Biochemist: The target is a periplasmic heavy metal sensor from an Acidobacteriota bacterium: MIAPVAFLTLMLGVAPTLRAQPRTGPPDAPGPRAKREGAVTPAEIQRLFDAYVVMQSQEAVGVGEEQYPRFLTRLRALQDARRRGQVERTRILLELRRLTRDQETPLDEAAIRAQLKALDEAEARAANEIKLARDGLDQVMDPRQQARFRLFEEQMERRKVELLMRARQSTLRQRDRF

The starting design is a 68-residue minibinder: MTLAEAYKKLKELHDYLSDKLFNKGEGVSSDDLDELDSLADKVVEKYIEEAKSGSSSSSFSDIFKKFK

Folding the sequences together gives this model.
Amino acid sequence: MIAPVAFLTLMLGVAPTLRAQPRTGPPDAPGPRAKREGAVTPAEIQRLFDAYVVMQSQEAVGVGEEQYPRFLTRLRALQDARRRGQVERTRILLELRRLTRDQETPLDEAAIRAQLKALDEAEARAANEIKLARDGLDQVMDPRQQARFRLFEEQMERRKVELLMRARQSTLRQRDRF
Amino acid sequence: MTLAEAYKKLKELHDYLSDKLFNKGEGVSSDDLDELDSLADKVVEKYIEEAKSGSSSSSFSDIFKKFK
Repeated sequence: MIAPVAFLTLMLGVAPTLRAQPRTGPPDAPGPRAKREGAVTPAEIQRLFDAYVVMQSQEAVGVGEEQYPRFLTRLRALQDARRRGQVERTRILLELRRLTRDQETPLDEAAIRAQLKALDEAEARAANEIKLARDGLDQVMDPRQQARFRLFEEQMERRKVELLMRARQSTLRQRDRF
Repeated sequence: MTLAEAYKKLKELHDYLSDKLFNKGEGVSSDDLDELDSLADKVVEKYIEEAKSGSSSSSFSDIFKKFK
């Protein structure tokens, strides 16, 4: 899925390209790739945090040394289930974006309905796989550890939001330079 | 490669990519992210191997403290 990138795009939406601009495009416009390469995607953040969680989880959860290899195996299974679900969901959303992008192209309603159905089915599969992986991880932890892991996950979500805000501010500063 | 070596490489790559993305506003390649995932898997693999061998590499907390 493309993150709430619309939020970053809205920062420039006040000066829409819908002005009757000549087809020659502005010569000083930074390449779309340069601006998009500076934006952090949710998938990139998730891969970074998955690695961070591997490095930090023993201390955060209080997992015993004999327990830890089984914990790590189940943790990676959970991370993999989440990643698979996100990849599949993103692929379908990109296809929906393509199918609805160009008003001059006749709208293919049958293809859109098929992709919406595929999206619903993919989300149900991902939810089931994530639940099974989380149940498997819970099996190697006692209730106190389970609670600590949930609190650790909540802390990671807060850190993700903070880092996205910092990246957005850095991008705004680069654009404010002449 | 030892557990400590794999952990060190994982931490170094993670910190490098985080700096590029969040402090420098630069992109990262899919190859670098694939390597990050591979190193995370290797760390897990090394923990499992050392636990099965019954070695007293149970100093996991010492390794994590060293690199935190």

Where does it sit?

Structural biologist: Its three helices meet a mostly helical surface, where the target offers hydrophobic side chains such as Leu48, Met55 and Leu72 alongside charged ones such as Arg47, Glu65 and Arg76. Every structure and outcome here is computed, with no experimental measurement behind it.

Biochemist: What is your verdict on the binder swap S61A: a help, a hindrance, or neither?

Structural biologist: Neither, by the prediction. Ser61, in helix 3, only grazes the target's Gln58 and Glu65, and alanine still brushes Glu65, so the hydroxyl seems to contribute little. Binder Leu21 loses its contact with target Leu48 at no evident cost. The starting sequence remains the working design.

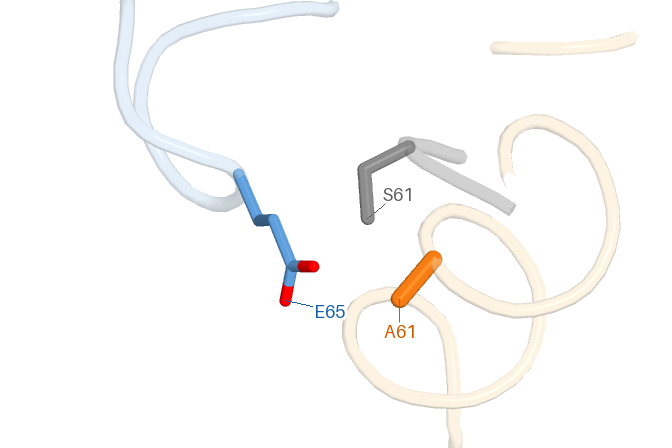
S61A near target Glu65, with the old binder overlaid on the new pose, the old side chain gray, the new one orange and the target residue blue. Only one of the repeated predictions is pictured each time, with dashes for its possible hydrogen bonds; a bond that most other predictions lack is treated as absent in the text.

Biochemist: Does V43I raise, lower or preserve binding?

Structural biologist: It lowers predicted binding sharply. Val43, in helix 2, skims target Val54, whereas isoleucine skims Leu72, and binder Val44 picks up target Thr73. These small changes don't explain so large a loss. Valine stays.

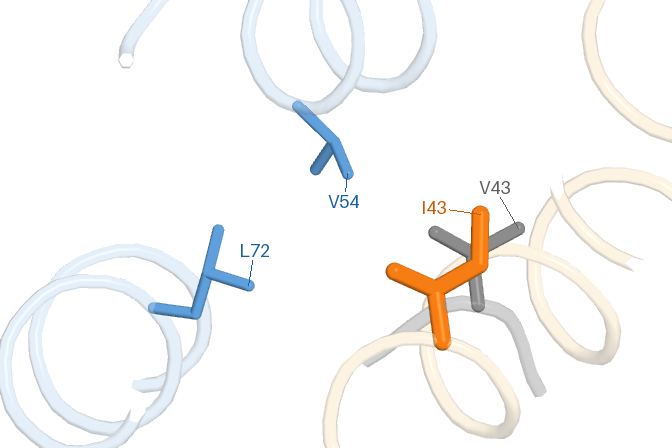
V43I with target Val54 and Leu72.

Biochemist: Does E26K give better affinity than the working design has?

Structural biologist: No, predicted affinity is about equal. Glu26 lies in a loop with no steady partner on the target, and lysine only just reaches target Gly38. Charge probably matters little this far out, and the swap isn't kept.

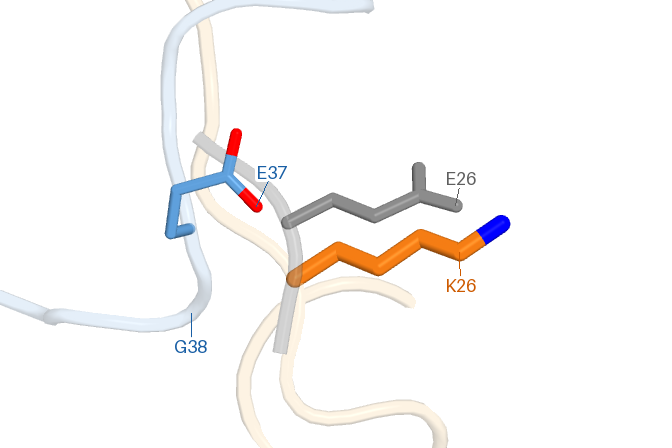
E26K with target Glu37 and Gly38.

Biochemist: How does D41Y affect binding strength?

Structural biologist: Computed binding strength drops steeply. Asp41, in helix 2, forms a salt bridge with target Arg76. Tyrosine replaces that negative charge with a bulky ring, and the binder can no longer be placed reliably. Aspartate stays.

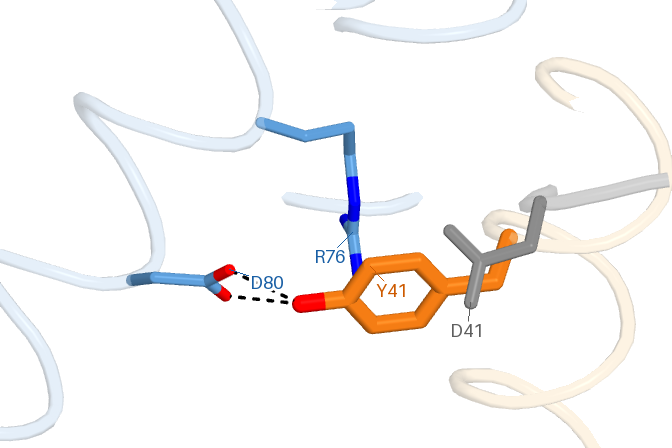
D41Y with target Arg76 and Asp80.

Biochemist: How would you rate L36E?

Structural biologist: Harmful, according to the prediction. Leu36, in helix 2, rests against the target's Leu48 and Ala51. Glutamate reaches both too, but probably pays for bringing a charge onto a nonpolar patch. Binder Phe22 also leaves target Ile45 and Leu48 for Arg166. Gains elsewhere, including a salt bridge from binder Asp37 to target Arg76, don't compensate, so leucine stays.

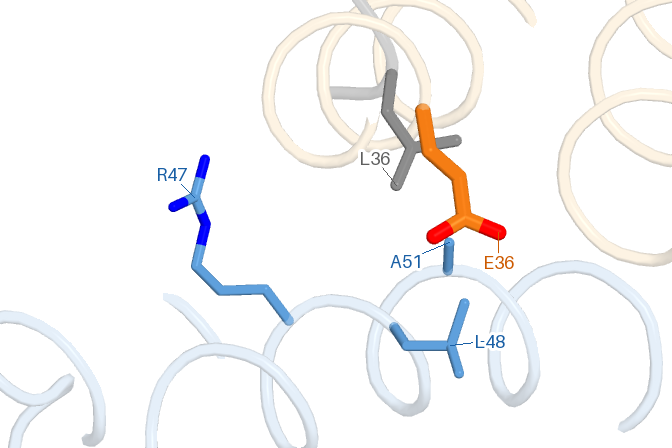
L36E with target Arg47, Leu48 and Ala51.

Biochemist: Is D41I a help, a hindrance, or neither?

Structural biologist: A serious hindrance to modelled binding. With isoleucine replacing the aspartate that pairs with target Arg76, no dependable pose emerges. An aromatic and an aliphatic replacement fare alike, which suggests that the charge pairing is what matters. The working design keeps Asp41.

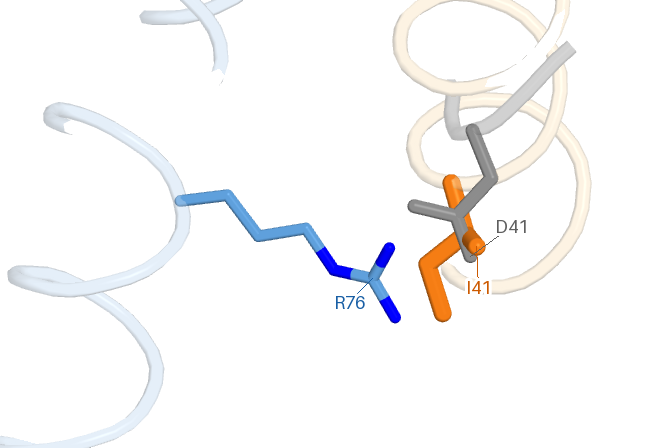
D41I with target Arg76.

Biochemist: Does A40M raise binding, lower it or preserve it?

Structural biologist: It preserves it, as predicted. Ala40, in helix 2, sits just within reach of target Val54 and Arg76. Methionine presses against both, plus Asp50 and Ala51, while binder Asp37 loses a backbone hydrogen bond to target Arg76. The cost of fitting a long, flexible side chain may offset the extra packing. The swap isn't adopted.

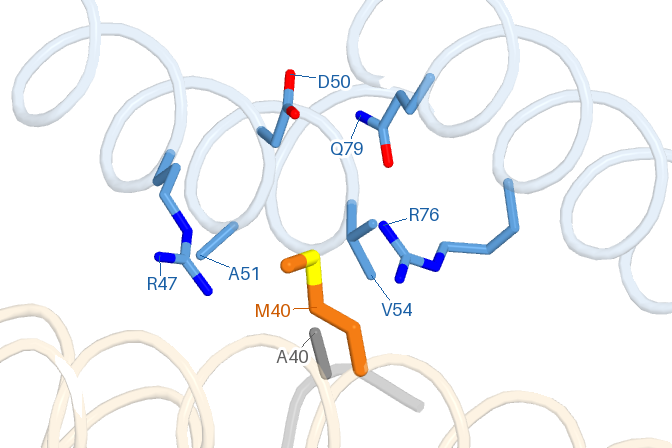
A40M with target Asp50, Ala51, Val54 and Arg76 among the surrounding residues.

Biochemist: Does D37F improve on the working design's affinity?

Structural biologist: No, expected affinity is far poorer. Asp37, in helix 2, makes salt bridges to target Arg47 and Arg83, besides that backbone bond to Arg76. With phenylalanine, the binder's placement becomes uncertain. A nonpolar ring presumably cannot stand in for a carboxylate among these arginines, and the variant is dropped.

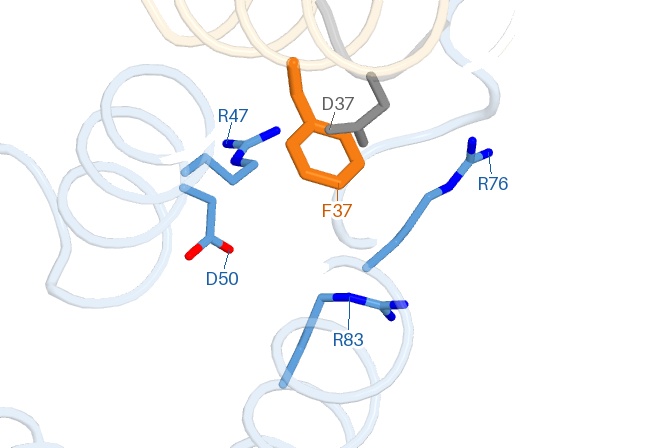
D37F with target Arg47, Asp50, Arg76 and Arg83.

Biochemist: What is the impact of Y7I on binding strength?

Structural biologist: Predicted strength decreases. Tyr7, in helix 1, lies against target Met55 and hydrogen-bonds to its backbone. Isoleucine, shorter and without a hydroxyl, makes no lasting target contact. Binder Phe64 gains contact with Met55, but apparently not enough to make up for it. Tyrosine stays.

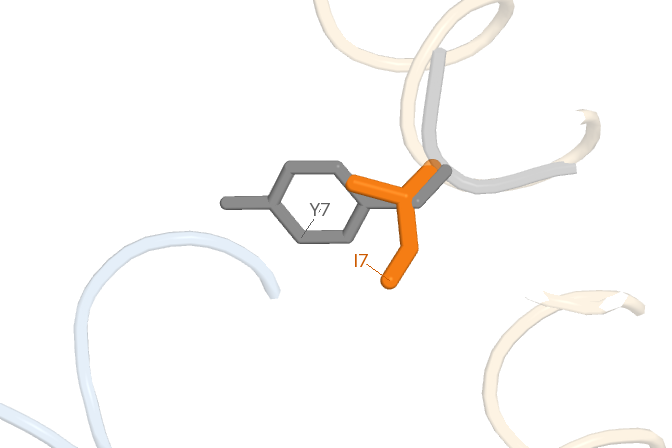
Y7I with the old binder overlaid on the new pose and no target residue near enough to show.

Biochemist: How does L10R rate as a modification?

Structural biologist: Very harmful, the prediction says. Leu10, also in helix 1, leans on target Met55, and the arginine variant has no trustworthy pose. A long, charged side chain is probably a poor partner for that greasy methionine. Leucine is retained.

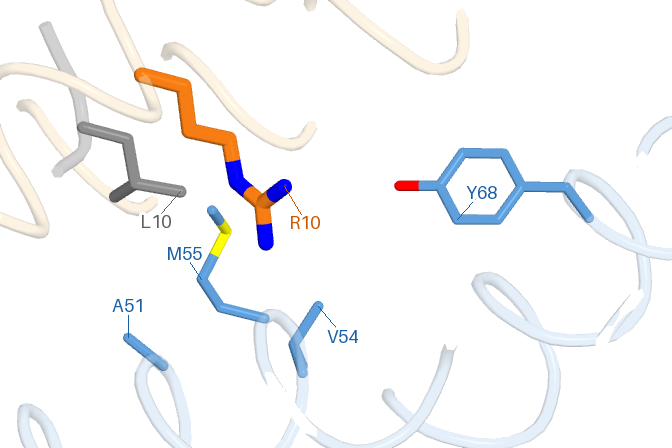
L10R with target Ala51, Val54, Met55 and Tyr68.

Biochemist: Could you give me your verdict on H14L?

Structural biologist: A hindrance to predicted binding. From helix 1, His14 spans the target's Leu48, Tyr52 and Met55. Leucine holds on to Leu48 and Tyr52 but lets go of Met55, and the binder shifts on the target. Greater hydrophobicity alone doesn't seem to suit this spot, so histidine stays.

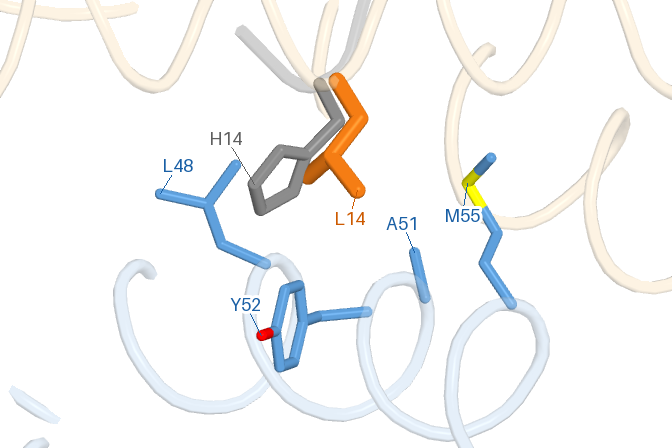
H14L with target Leu48, Ala51, Tyr52 and Met55.

Biochemist: Does H14I raise, lower or preserve binding?

Structural biologist: It greatly lowers computed binding. Isoleucine keeps target Tyr52 and Met55 but trades Leu48 for Ala51. Binder Leu21 also parts from target Leu48, binder Val28 parts from target Glu44, and binder Asp37 loses its backbone bond to target Arg76. Neither aliphatic replacement reproduces histidine's contacts, so its flat ring may be the better fit. His14 remains.

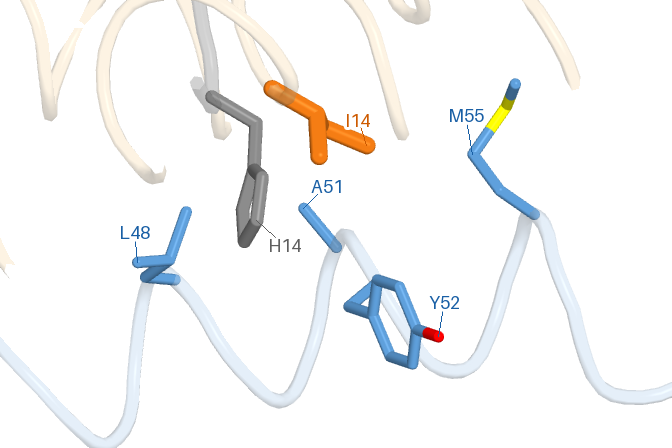
H14I with target Leu48, Ala51, Tyr52 and Met55.

Biochemist: Does D37E give better affinity than the working design?

Structural biologist: No, poorer predicted affinity. Glutamate keeps the charge and the salt bridge to target Arg47, but loses the bridge to Arg83 and the backbone bond to Arg76. Binder Leu21 and Val28 again lose target Leu48 and Glu44, respectively. The setback is milder than with phenylalanine, suggesting that both charge and length count. Asp37 stays.

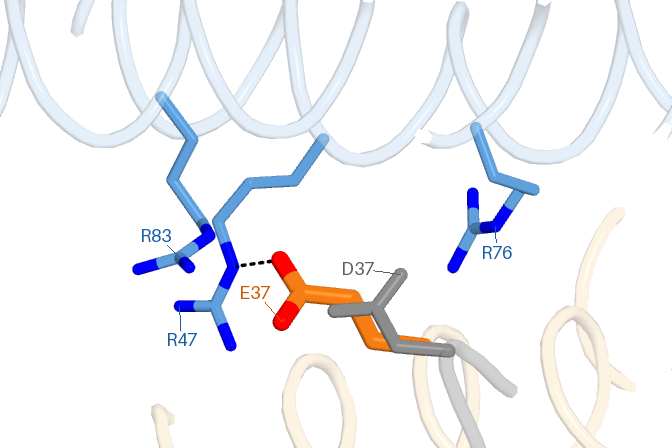
D37E with target Arg47, Arg76 and Arg83.

Biochemist: What does L17N do to binding strength?

Structural biologist: Modelled strength falls a long way. Leu17, in helix 1, nestles against target Leu48, which the polar asparagine hardly reaches. Binder Leu21 and Leu36 lose Leu48 as well, so Leu17 may hold a hydrophobic cluster together. A new backbone hydrogen bond between binder Phe22 and target Arg166 doesn't rescue the variant, which is set aside.

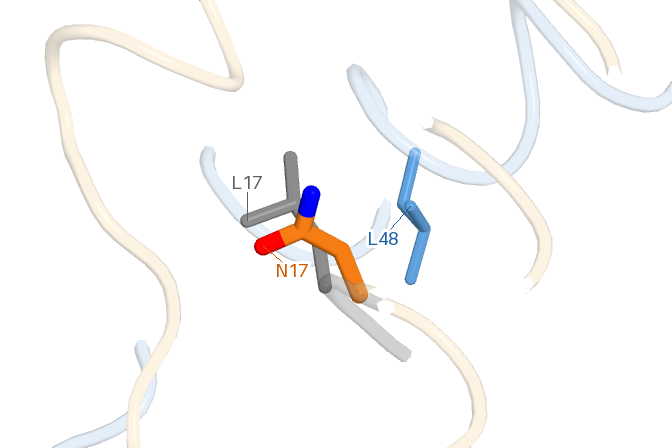
L17N with target Leu48.

Biochemist: How would you rate F64R?

Structural biologist: Beneficial, according to the prediction. Phe64, in helix 3, lies against the target's Gln58 and Tyr68. Arginine gives up Tyr68 but stays against Gln58, hydrogen-bonds to it and forms a salt bridge with target Glu65. This polar, acidic patch seems to prefer a positive hydrogen-bond donor to a nonpolar ring. F64R joins the working design.

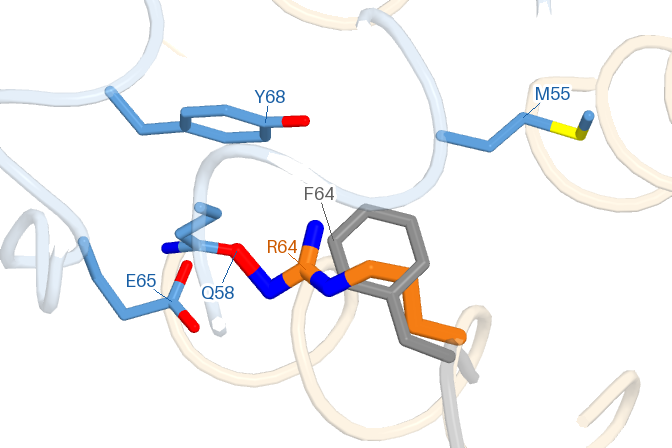
F64R with target Met55, Gln58, Glu65 and Tyr68.

Biochemist: Is A40V a help, a hindrance, or neither?

Structural biologist: A help to predicted binding. In the working design, Ala40 only brushes target Arg76, while valine settles against Ala51, Val54 and Arg76. Binder Lys11 loses target Met55, binder Tyr47 loses target Leu72, and binder Asp37 loses its backbone bond to Arg76, yet the balance is favorable. Methionine also adds contacts here without a gain, so a compact, less flexible side chain may fill the space better, although the methionine variant lacks F64R. A40V is carried forward.

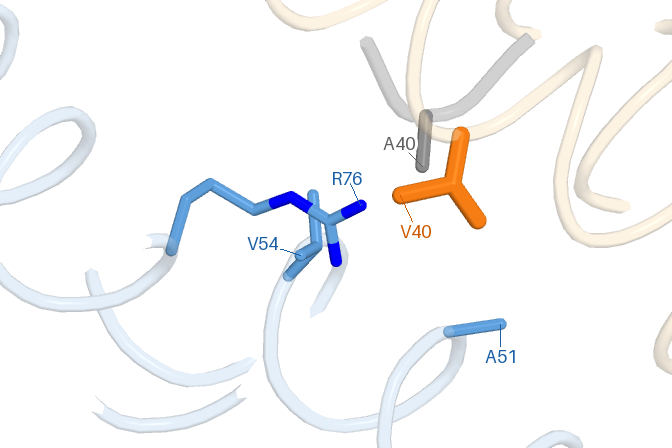
A40V with target Ala51, Val54 and Arg76.

Biochemist: Does F60W raise, lower or preserve binding?

Structural biologist: It preserves computed binding. Phe60, in helix 3, rests on target Tyr68. Tryptophan extends that packing to target Val54 and Gln58, with hydrogen bonds to Tyr68 and the Met55 backbone and a backbone bond to Glu65. Binder Tyr47 regains target Leu72, and binder Arg64 presses on target Glu59 but loses its hydrogen bond to Gln58. That loss may offset the gains, and phenylalanine stays.

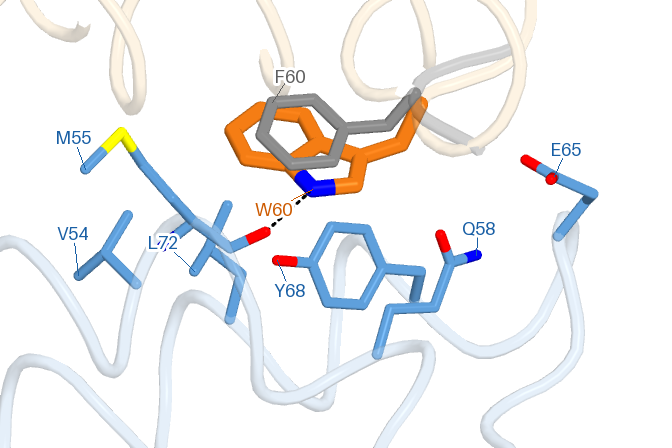
F60W with target Val54, Met55, Gln58, Glu65, Tyr68 and Leu72.

Biochemist: Which design comes out best overall?

Structural biologist: F64R+A40V, which is predicted to bind far better than the start and has a confidently modelled interface: MTLAEAYKKLKELHDYLSDKLFNKGEGVSSDDLDELDSLVDKVVEKYIEEAKSGSSSSSFSDIRKKFK

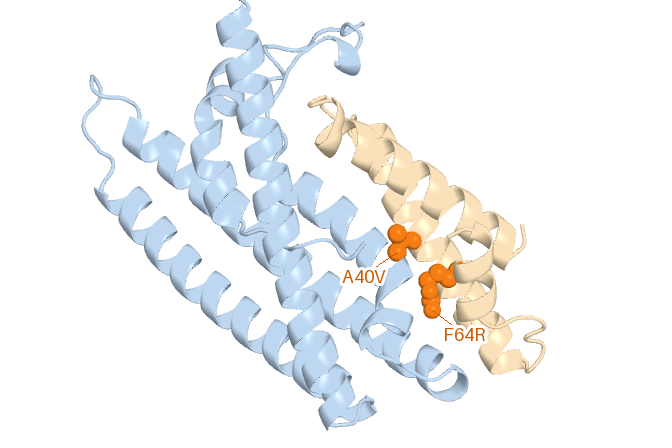
The final complex, with the target pale blue, the binder pale orange and the side chains changed by F64R+A40V as orange spheres.

Biochemist: So what does this target want from a binder?

Structural biologist: The predictions favor a hydrophobic center flanked by matched charges. On the binder, Tyr7 and Leu10 cover target Met55, and His14 spans Leu48, Tyr52 and Met55. Leucines are favored at binder positions 17 and 36, near target Leu48, and a compact valine at 40, against target Ala51, Val54 and Arg76.

The target's arginines call for acids: binder Asp37 for Arg47 and Arg83, and binder Asp41 for Arg76. At binder position 64, arginine is favored. It hydrogen-bonds to target Gln58 and pairs with a target glutamate, Glu65 when first introduced and Glu59 in the final complex.

The predictions argue against polar or charged replacements for the leucines at binder positions 10, 17 and 36, aliphatic replacements for the rings at 7 and 14, and losing the acid at 37 or 41. Even conservative swaps such as D37E and V43I can be costly, and the extra contacts of A40M and F60W bring no predicted gain.